Scientist: The starting design is a 64-residue minibinder against a DUF59 domain-containing protein.

Target: MKSRSVLSDRPDPAGSEGQLAGVRGAARERPGRRRGTRRQEHGQLAEVVRALATVDDPEYPGVSIVALGLVEDVRVDAGRVEVDLIPTFSGCPALAFIAADVRRVLGALDGVDDVAVAFVASPAWTPERISPSARRRIAADLGVGVQLGTKPTPCPRCGAPSALREQSLFGPLRCRSVHRCAACGEVVELIR

Starting design: QPPLISPEKLLMKIVEERYEEARRNGEANEESKREIVETAEELKELFSIDNPDIIDYVRRYISQ

Co-folded model of the target and the binder:
């Protein structure tokens, strides 16, 4: 648990023995585990969405499908998890890879018995679903820009404003266009 | 107030579910509220959410 330690609850004391009847460290808690039990929280949507945040889009290594705005909804009921993904951002092979990774990651969680992944047609995905900090990370790490409406997009390689010149309306996946930067000469792609 | 984008909606769905469960179980005390805010701060970072108001939305929601 990242926050420390949090979730759950208490820290385990060190030093004292004898009062341990509930190590739990473990005890903590599994989150639970302890005493007077707590309820199980298998509407533990947070745990499911944290796991989804470890699934990357193969076109954007290091950027999770959550940060790309591909996850439209997640529902958890009695060990069944349903995930709705928006398919308009990735090409066909990437979608199958993403769905397989979602099933694998979620199926490994305690208490998850069944995972259903659906690709939904509404709402339509748009680049505004990516947060500004995720857009900056995509540019810095992958050299791909994000086109927001009709605004000029700075070159993701050199930062030059208004220097991109479109060379092709679409790349292989139609969700990206190909440009050359007049300032630095690089050929770059923009997500549209 | 601007509409929330998808990662922010997921964060708020998580917060709402945890708070409503705490209320149903009679556990919506200050400790559980603090844990919810800590979880929201973690998720804000994990989801790359820049919205400066998102934690205030959380705090207002769980103040009920």
């Amino acid at each position: 648990m990242k926050s420390r330690s949090v979730l759950s609850d208490r820290p385990d004391p060190a030093g004292s023995e004898g009062q341990l009847a509930g190590v739990r460290g473990a005890a903590r808690e599994r989150p639970g585990r302890r005493r007077g039990t707590r309820r199980q929280e298998h509407g533990q949507l947070a745990e499911v969405v944290r796991a989804l945040a470890t699934v990357d889009d193969p076109e954007y290594p290091g950027v999770s499908i959550v940060a790309l705005g591909l996850v439209e909804d997640v529902r958890v009921d009695a060990g069944r998890v349903e995930v709705d993904l928006i398919p308009t951002f990735s090409g066909c092979p990437a979608l199958a890879f993403i769905a397989a990774d979602v099933r694998r990651v979620l199926g490994a969680l305690d208490g998850v018995d069944d995972v259903a992944v659906a690709f939904v047609a509404s709402p339509a995905w748009t680049p505004e679903r990516i947060s500004p900090s995720a857009r900056r990370r995509i540019a810095a790490d992958l050299g791909v820009g994000v086109q927001l409406g009709t605004k000029p997009t700075p070159c993701p390689r050199c930062g030059a404003p208004s220097a991109l010149r479109e060379q092709s309306l679409f790349g292989p996946l139609r969700c990206r266009s190909v440009h050359r930067c007049a300032a630095c000469g690089e050929v770059v792609e923009l997500i549209r | 107030q601007p509409p929330l984008i998808s990662p922010e909606k997921l964060l708020m769905k998580i917060v709402e579910e945890r708070y409503e469960e705490a209320r149903r179980n009679g556990e919506a005390n200050e400790e559980s509220k603090r844990e919810i805010v800590e979880t929201a701060e973690e998720l804000k970072e994990l989801f790359s959410i820049d919205n400066p108001d998102i934690i205030d939305y959380v705090r207002r929601y769980i103040s009920q």

How does the binder sit?

Colleague: All structures and binding changes here come from a model's predictions, not from measurements. The binder's first helix lays L10, K13 and I14 across a patch formed by target L45, A46, V49 and V71. Its second helix sets L46 and F47 against target V49, R50, A53 and V66, and the following loop meets target S131 to S133.

Scientist: The first trial is D50L. How does this substitution alter the interaction with the target?

Colleague: The predicted interaction is diminished. Binder D50, in the loop after the second helix, rests against target P132 and S133 and hydrogen-bonds to both the backbone and side chain of S133. With leucine, the model cannot place the binder reliably. A nonpolar side chain probably suits this polar spot poorly.

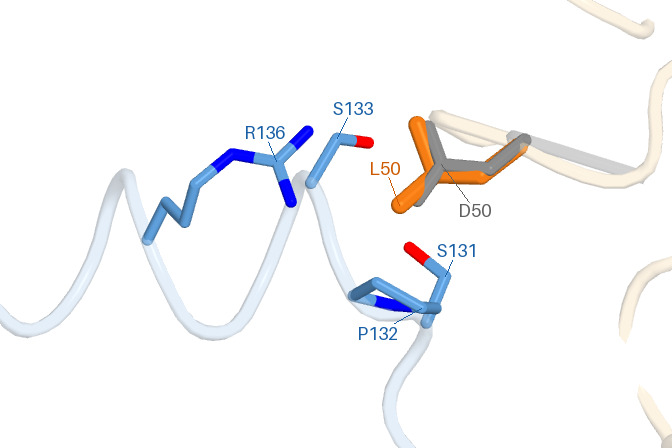
D50L laid onto the earlier pose, with the old side chain gray, the new one orange, and target S131, P132, S133 and R136 blue. Throughout, dashed lines are the polar contacts of just the one model drawn; only those that persist from model to model count as bonds in the text.

Scientist: Will the target be bound less tightly after F47L?

Colleague: No, about equally tightly, by the prediction. On the second helix, leucine keeps phenylalanine's contacts with target V49 and V66 but gives up A53, and binder S6 loses its hydrogen bond to target R129. A smaller hydrophobic residue seems adequate, though the starting design remains the running best.

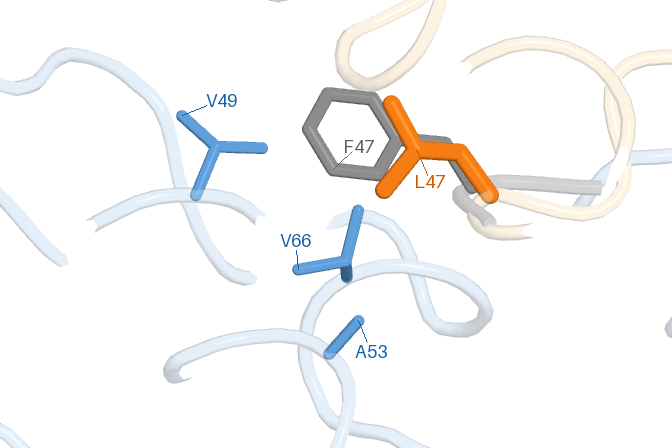
F47L beside target V49, A53 and V66.

Scientist: Does the S6P variant enhance binding?

Colleague: Yes, it greatly enhances predicted binding and becomes the running best. Serine, at the start of the first helix, hydrogen-bonds to target R129 and the backbone of V71. Proline instead nestles against target G69 and R129, while binder P7 gains contact with target V66 and binder L10 with target V49. The rigid ring may steady the helix's first turn and help seat its neighbours.

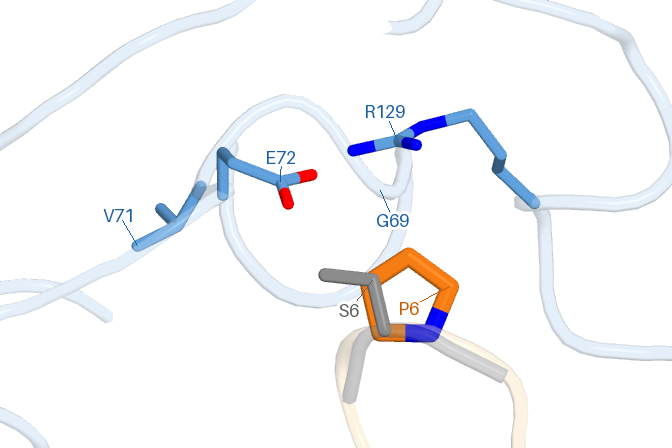
S6P with target G69, V71, E72 and R129.

Scientist: Up, down, or flat: binding after F47Y?

Colleague: Sharply down in the prediction. Binder F47 lies against target V49, A53 and V66, and the tyrosine variant has no dependable placement. The added hydroxyl plausibly lacks both room and a hydrogen-bond partner among those nonpolar side chains.

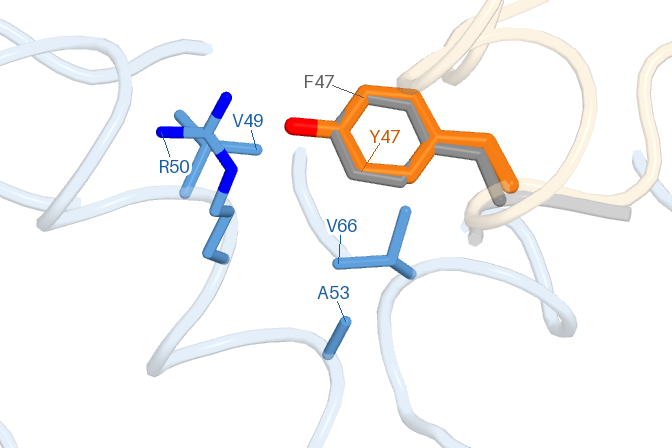
F47Y with target V49, R50, A53 and V66.

Scientist: What does the K13L substitution do to the interaction?

Colleague: The modelled interaction is greatly diminished. From the first helix, lysine lies along target L45, forms a salt bridge with D73 and hydrogen-bonds to the backbone of V74. The variant's position on the target is uncertain, but leucine's side chain can make neither polar link, which likely explains the drop.

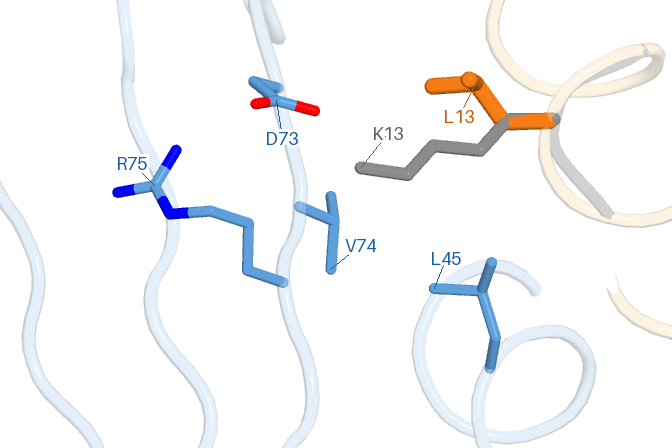
K13L laid onto the earlier pose, with target L45, D73, V74 and R75.

Scientist: Is the target held less tightly after P6D?

Colleague: Yes, far less tightly, the model predicts. Binder P6 fits against target G69 and R129, whereas aspartate yields no trustworthy arrangement. An acid might in principle pair with that arginine, but it apparently cannot replace the ring's shape and rigidity.

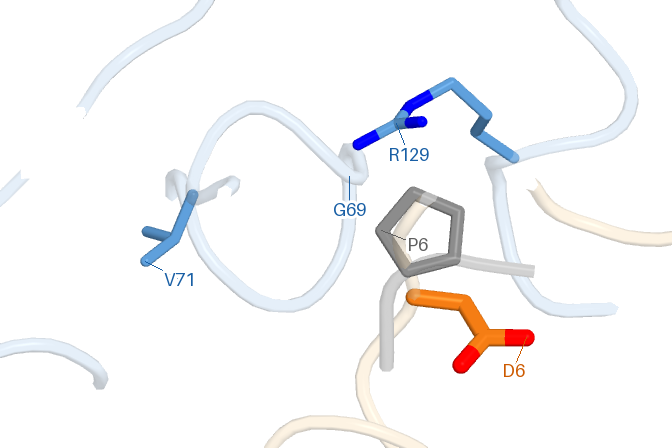
P6D near target G69, V71 and R129.

Scientist: Does S48T enhance binding?

Colleague: No, computed binding is essentially unaltered, so serine stays. This binder loop residue makes backbone hydrogen bonds to target S131 and S133. Threonine keeps the first and leans against target S133 and A134, so the extra packing may roughly offset the lost bond.

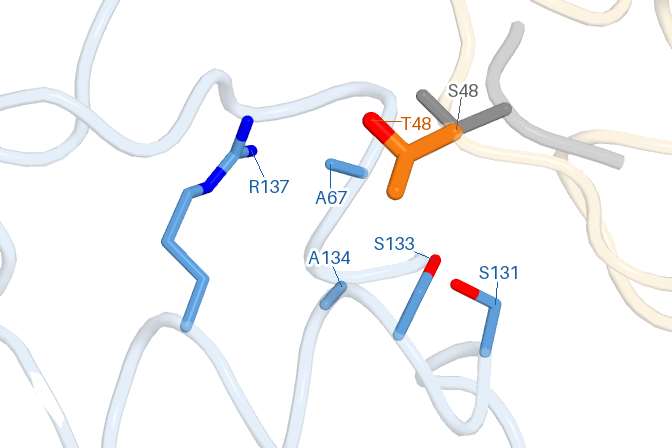
S48T with target A67, S131, S133, A134 and R137.

Scientist: The next trial is F47L again, now with P6 in the binder. Up, down, or flat?

Colleague: Up, as modelled, and this becomes the running best. Leucine again holds target V49 and V66 and releases A53, while binder D50 loses a salt bridge it has been making with target R136. Those contacts do not explain the gain. Since the same substitution is neutral in the starting design, its value seems to depend on the proline.

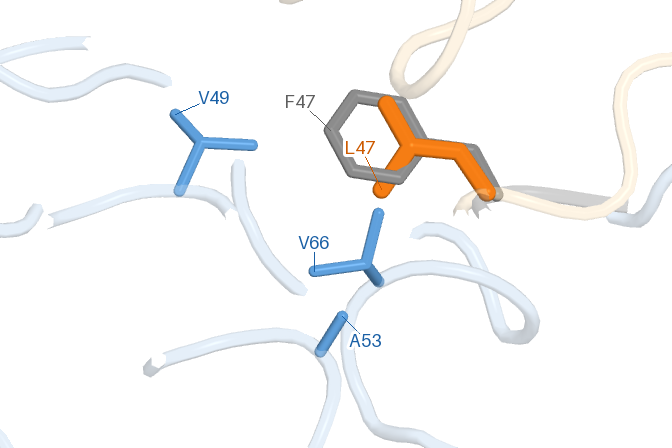
F47L with target V49, A53 and V66.

Scientist: How does L47E alter the interaction?

Colleague: It is predicted to be much diminished. Glutamate still touches target V49 and V66, as leucine does, though binder E17 loses contact with target L45. The likely cost is burying a charge against two valines: glutamate gives up water and gets no polar partner in return.

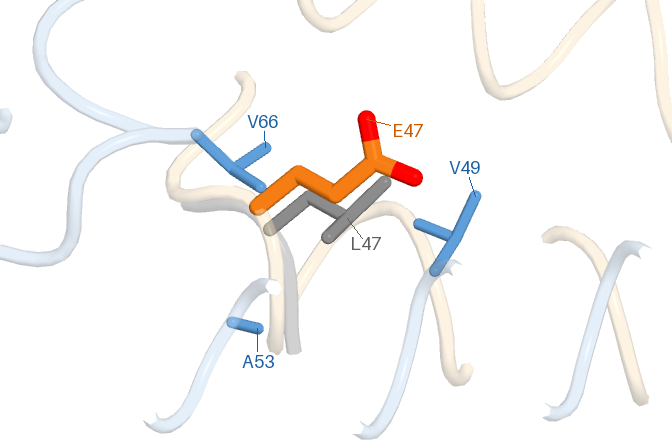
L47E beside target V49, A53 and V66.

Scientist: Will the target be bound less tightly after N25K?

Colleague: No, the expected hold is about the same, and the substitution is not kept. Late in the first helix, asparagine's hydrogen bond to target R38 gives way to lysine's salt bridge with target E41. One peripheral polar contact appears to be worth about as much as the other.

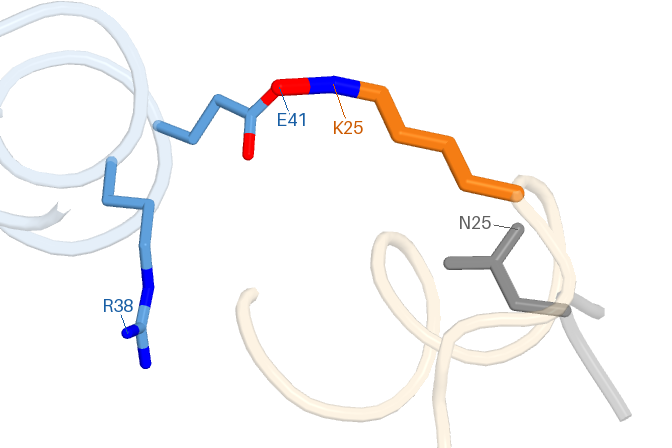
N25K with target R38 and E41.

Scientist: Does the I5W variant enhance binding?

Colleague: No, it reduces predicted binding. Isoleucine, in the loop before the first helix, touches target S131. Tryptophan spreads over target R129, S131 and P132 and hydrogen-bonds to the backbones of E128 and I130. Binder D50 regains its salt bridge with target R136, but binder S48 loses its backbone bond to target S131. The bulky ring may disturb that binder loop, though the contacts give no clear reason.

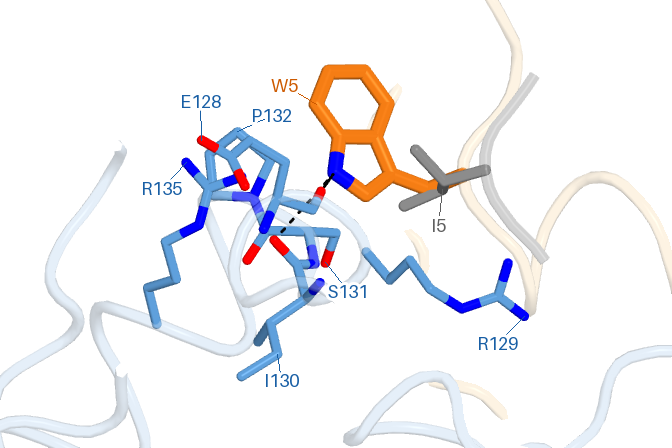
I5W with target E128 to P132 and R135.

Scientist: Up, down, or flat after L46Y?

Colleague: Predicted binding is up, giving a new running best. On the second helix, tyrosine keeps leucine's contacts with target R50 and A53 and adds a hydrogen bond to the R50 backbone. Binder L10 now reaches target V66, binder L43 meets target R50, and binder D50 pairs with target R136, although binder S48 loses its bond to target S131. This site seems to suit a ring with a polar tip.

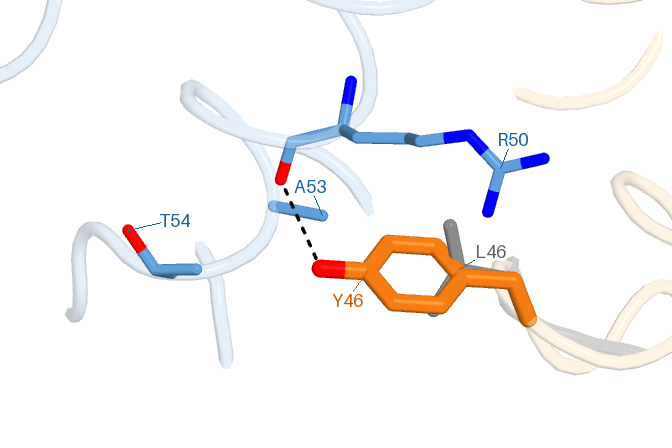
L46Y, with the old binder laid onto the new pose, beside target R50, A53 and T54.

Scientist: How does the K13W substitution change the interaction?

Colleague: The computed interaction is severely diminished. Tryptophan lies against target L45, D73 and V74, but lysine's salt bridge to D73 and hydrogen bond to the V74 backbone are gone, and the binder shifts. As with leucine here, hydrophobic surface seems a poor replacement for the charged amine.

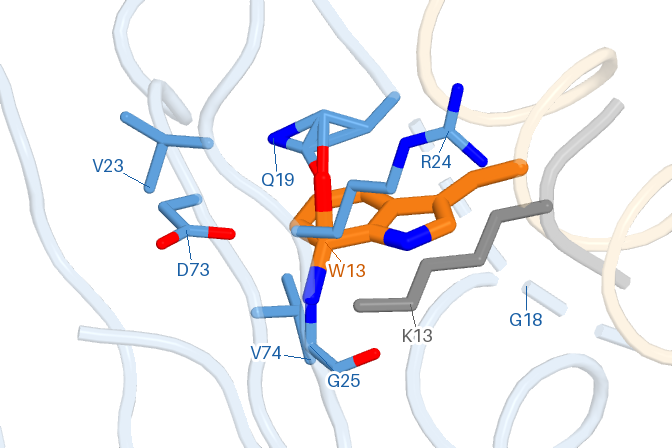
K13W with target G18, Q19, V23, R24, G25, D73 and V74.

Scientist: Is the target bound less tightly after N25T?

Colleague: No, about equally tightly in the model, so asparagine stays. In the running best, binder N25 has no consistent target contact, and threonine finds none either. The binder's placement moves, but this position appears to contribute little.

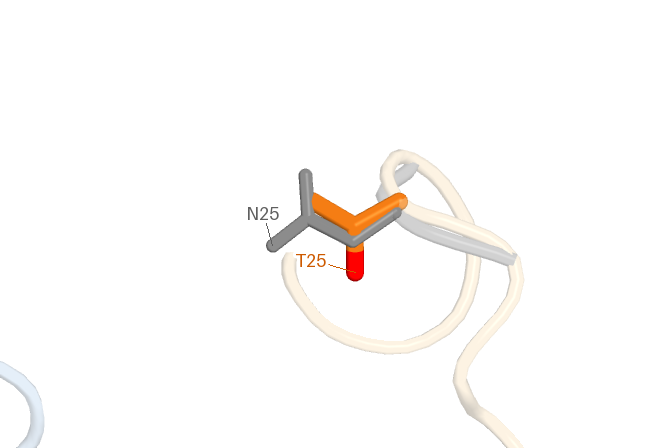
N25T, with the old binder laid onto the new pose and no target residue near enough to draw.

Scientist: Does P6Q enhance binding?

Colleague: No, it greatly reduces modelled binding. Where proline meets target G69 and R129, glutamine touches V71, E72 and R129 and hydrogen-bonds to the backbones of V71 and E72. Binder L10, however, comes away from target V49 and V66. This suggests that proline's seating of the helix matters more than local hydrogen bonds.

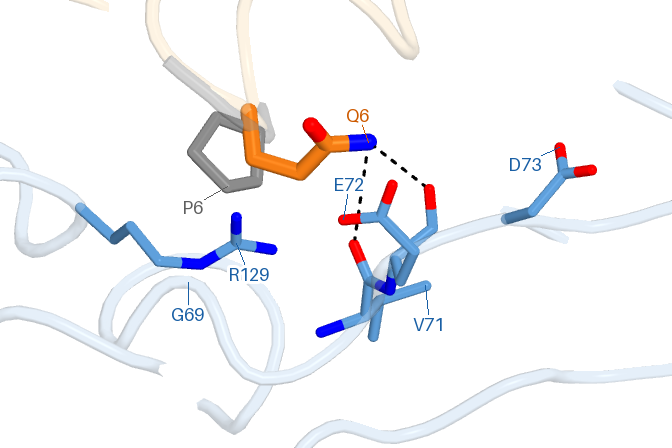
P6Q with target G69, V71, E72, D73 and R129.

Scientist: Up, down, or flat: binding after L10V?

Colleague: Far down, by the prediction. From the first helix, L10 reaches into a cluster of target valines, V49, V66 and V71. The model finds no convincing fit for the variant. Valine is shorter and less favorable in a helix, and either property could be responsible.

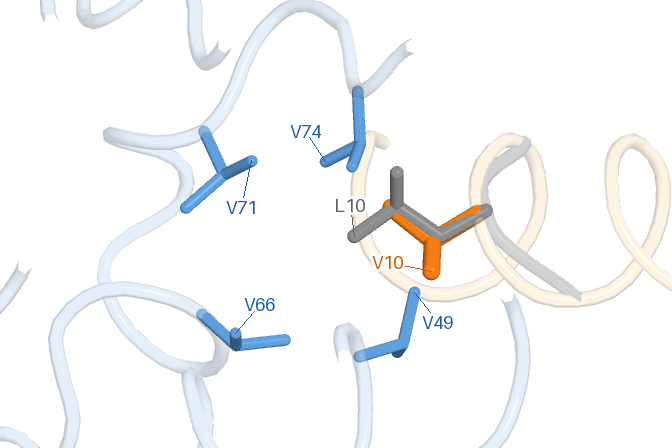
L10V laid onto the earlier pose, with target V49, V66, V71 and V74.

Scientist: How does I14F alter the interaction?

Colleague: The predicted interaction is diminished. Isoleucine, on the first helix, covers target L45, A46 and V49, while phenylalanine misses V49. Binder K13 and E17 also lose touch with target L45, and binder E42 loses its salt bridge with target R50. The larger ring may prop the surfaces apart.

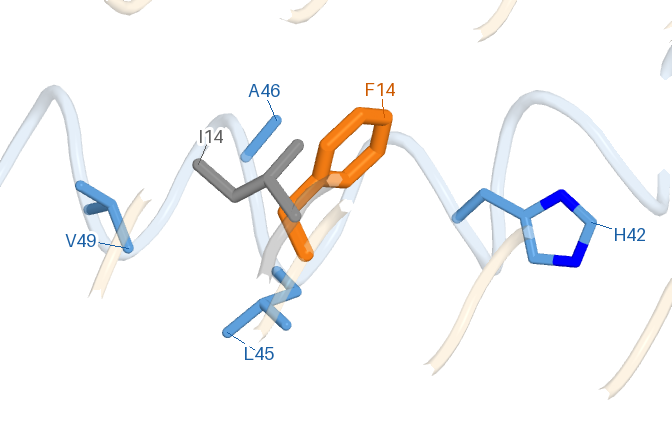
I14F with target H42, L45, A46 and V49.

Scientist: Which design is best overall?

Colleague: The one carrying S6P, L46Y and F47L. Its interface is confidently modelled, and it is predicted to bind far better than the start.

Final design: QPPLIPPEKLLMKIVEERYEEARRNGEANEESKREIVETAEELKEYLSIDNPDIIDYVRRYISQ

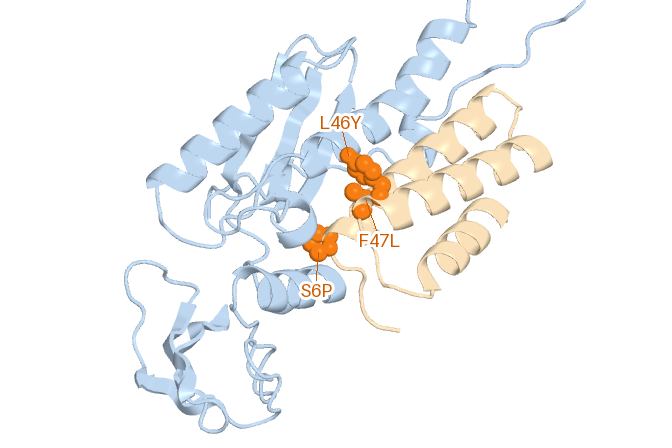
The final complex, with the target pale blue, the binder pale orange, and the side chains changed by S6P, L46Y and F47L as orange spheres.

Scientist: What does this target want from a binder?

Colleague: The predictions favor well-fitted aliphatic side chains on the patch around target L45, V49, V66 and V71: leucine at binder positions 10 and 47, and isoleucine at 14. Around these, they favor proline at binder position 6 against target G69 and R129, lysine at 13 for target D73 and V74, tyrosine at 46 along target R50, and aspartate at 50 for target S133 and R136. Binder positions 25 and 48 tolerate the polar substitutions tried.

They argue against a charge or hydroxyl at binder position 47, a shorter side chain at 10, bulky aromatics at 5 or 14, polar replacements for P6, and hydrophobic replacements for K13 or D50. Added contacts alone do not guarantee better predicted binding, so each substitution has to be judged along with what its neighbours lose.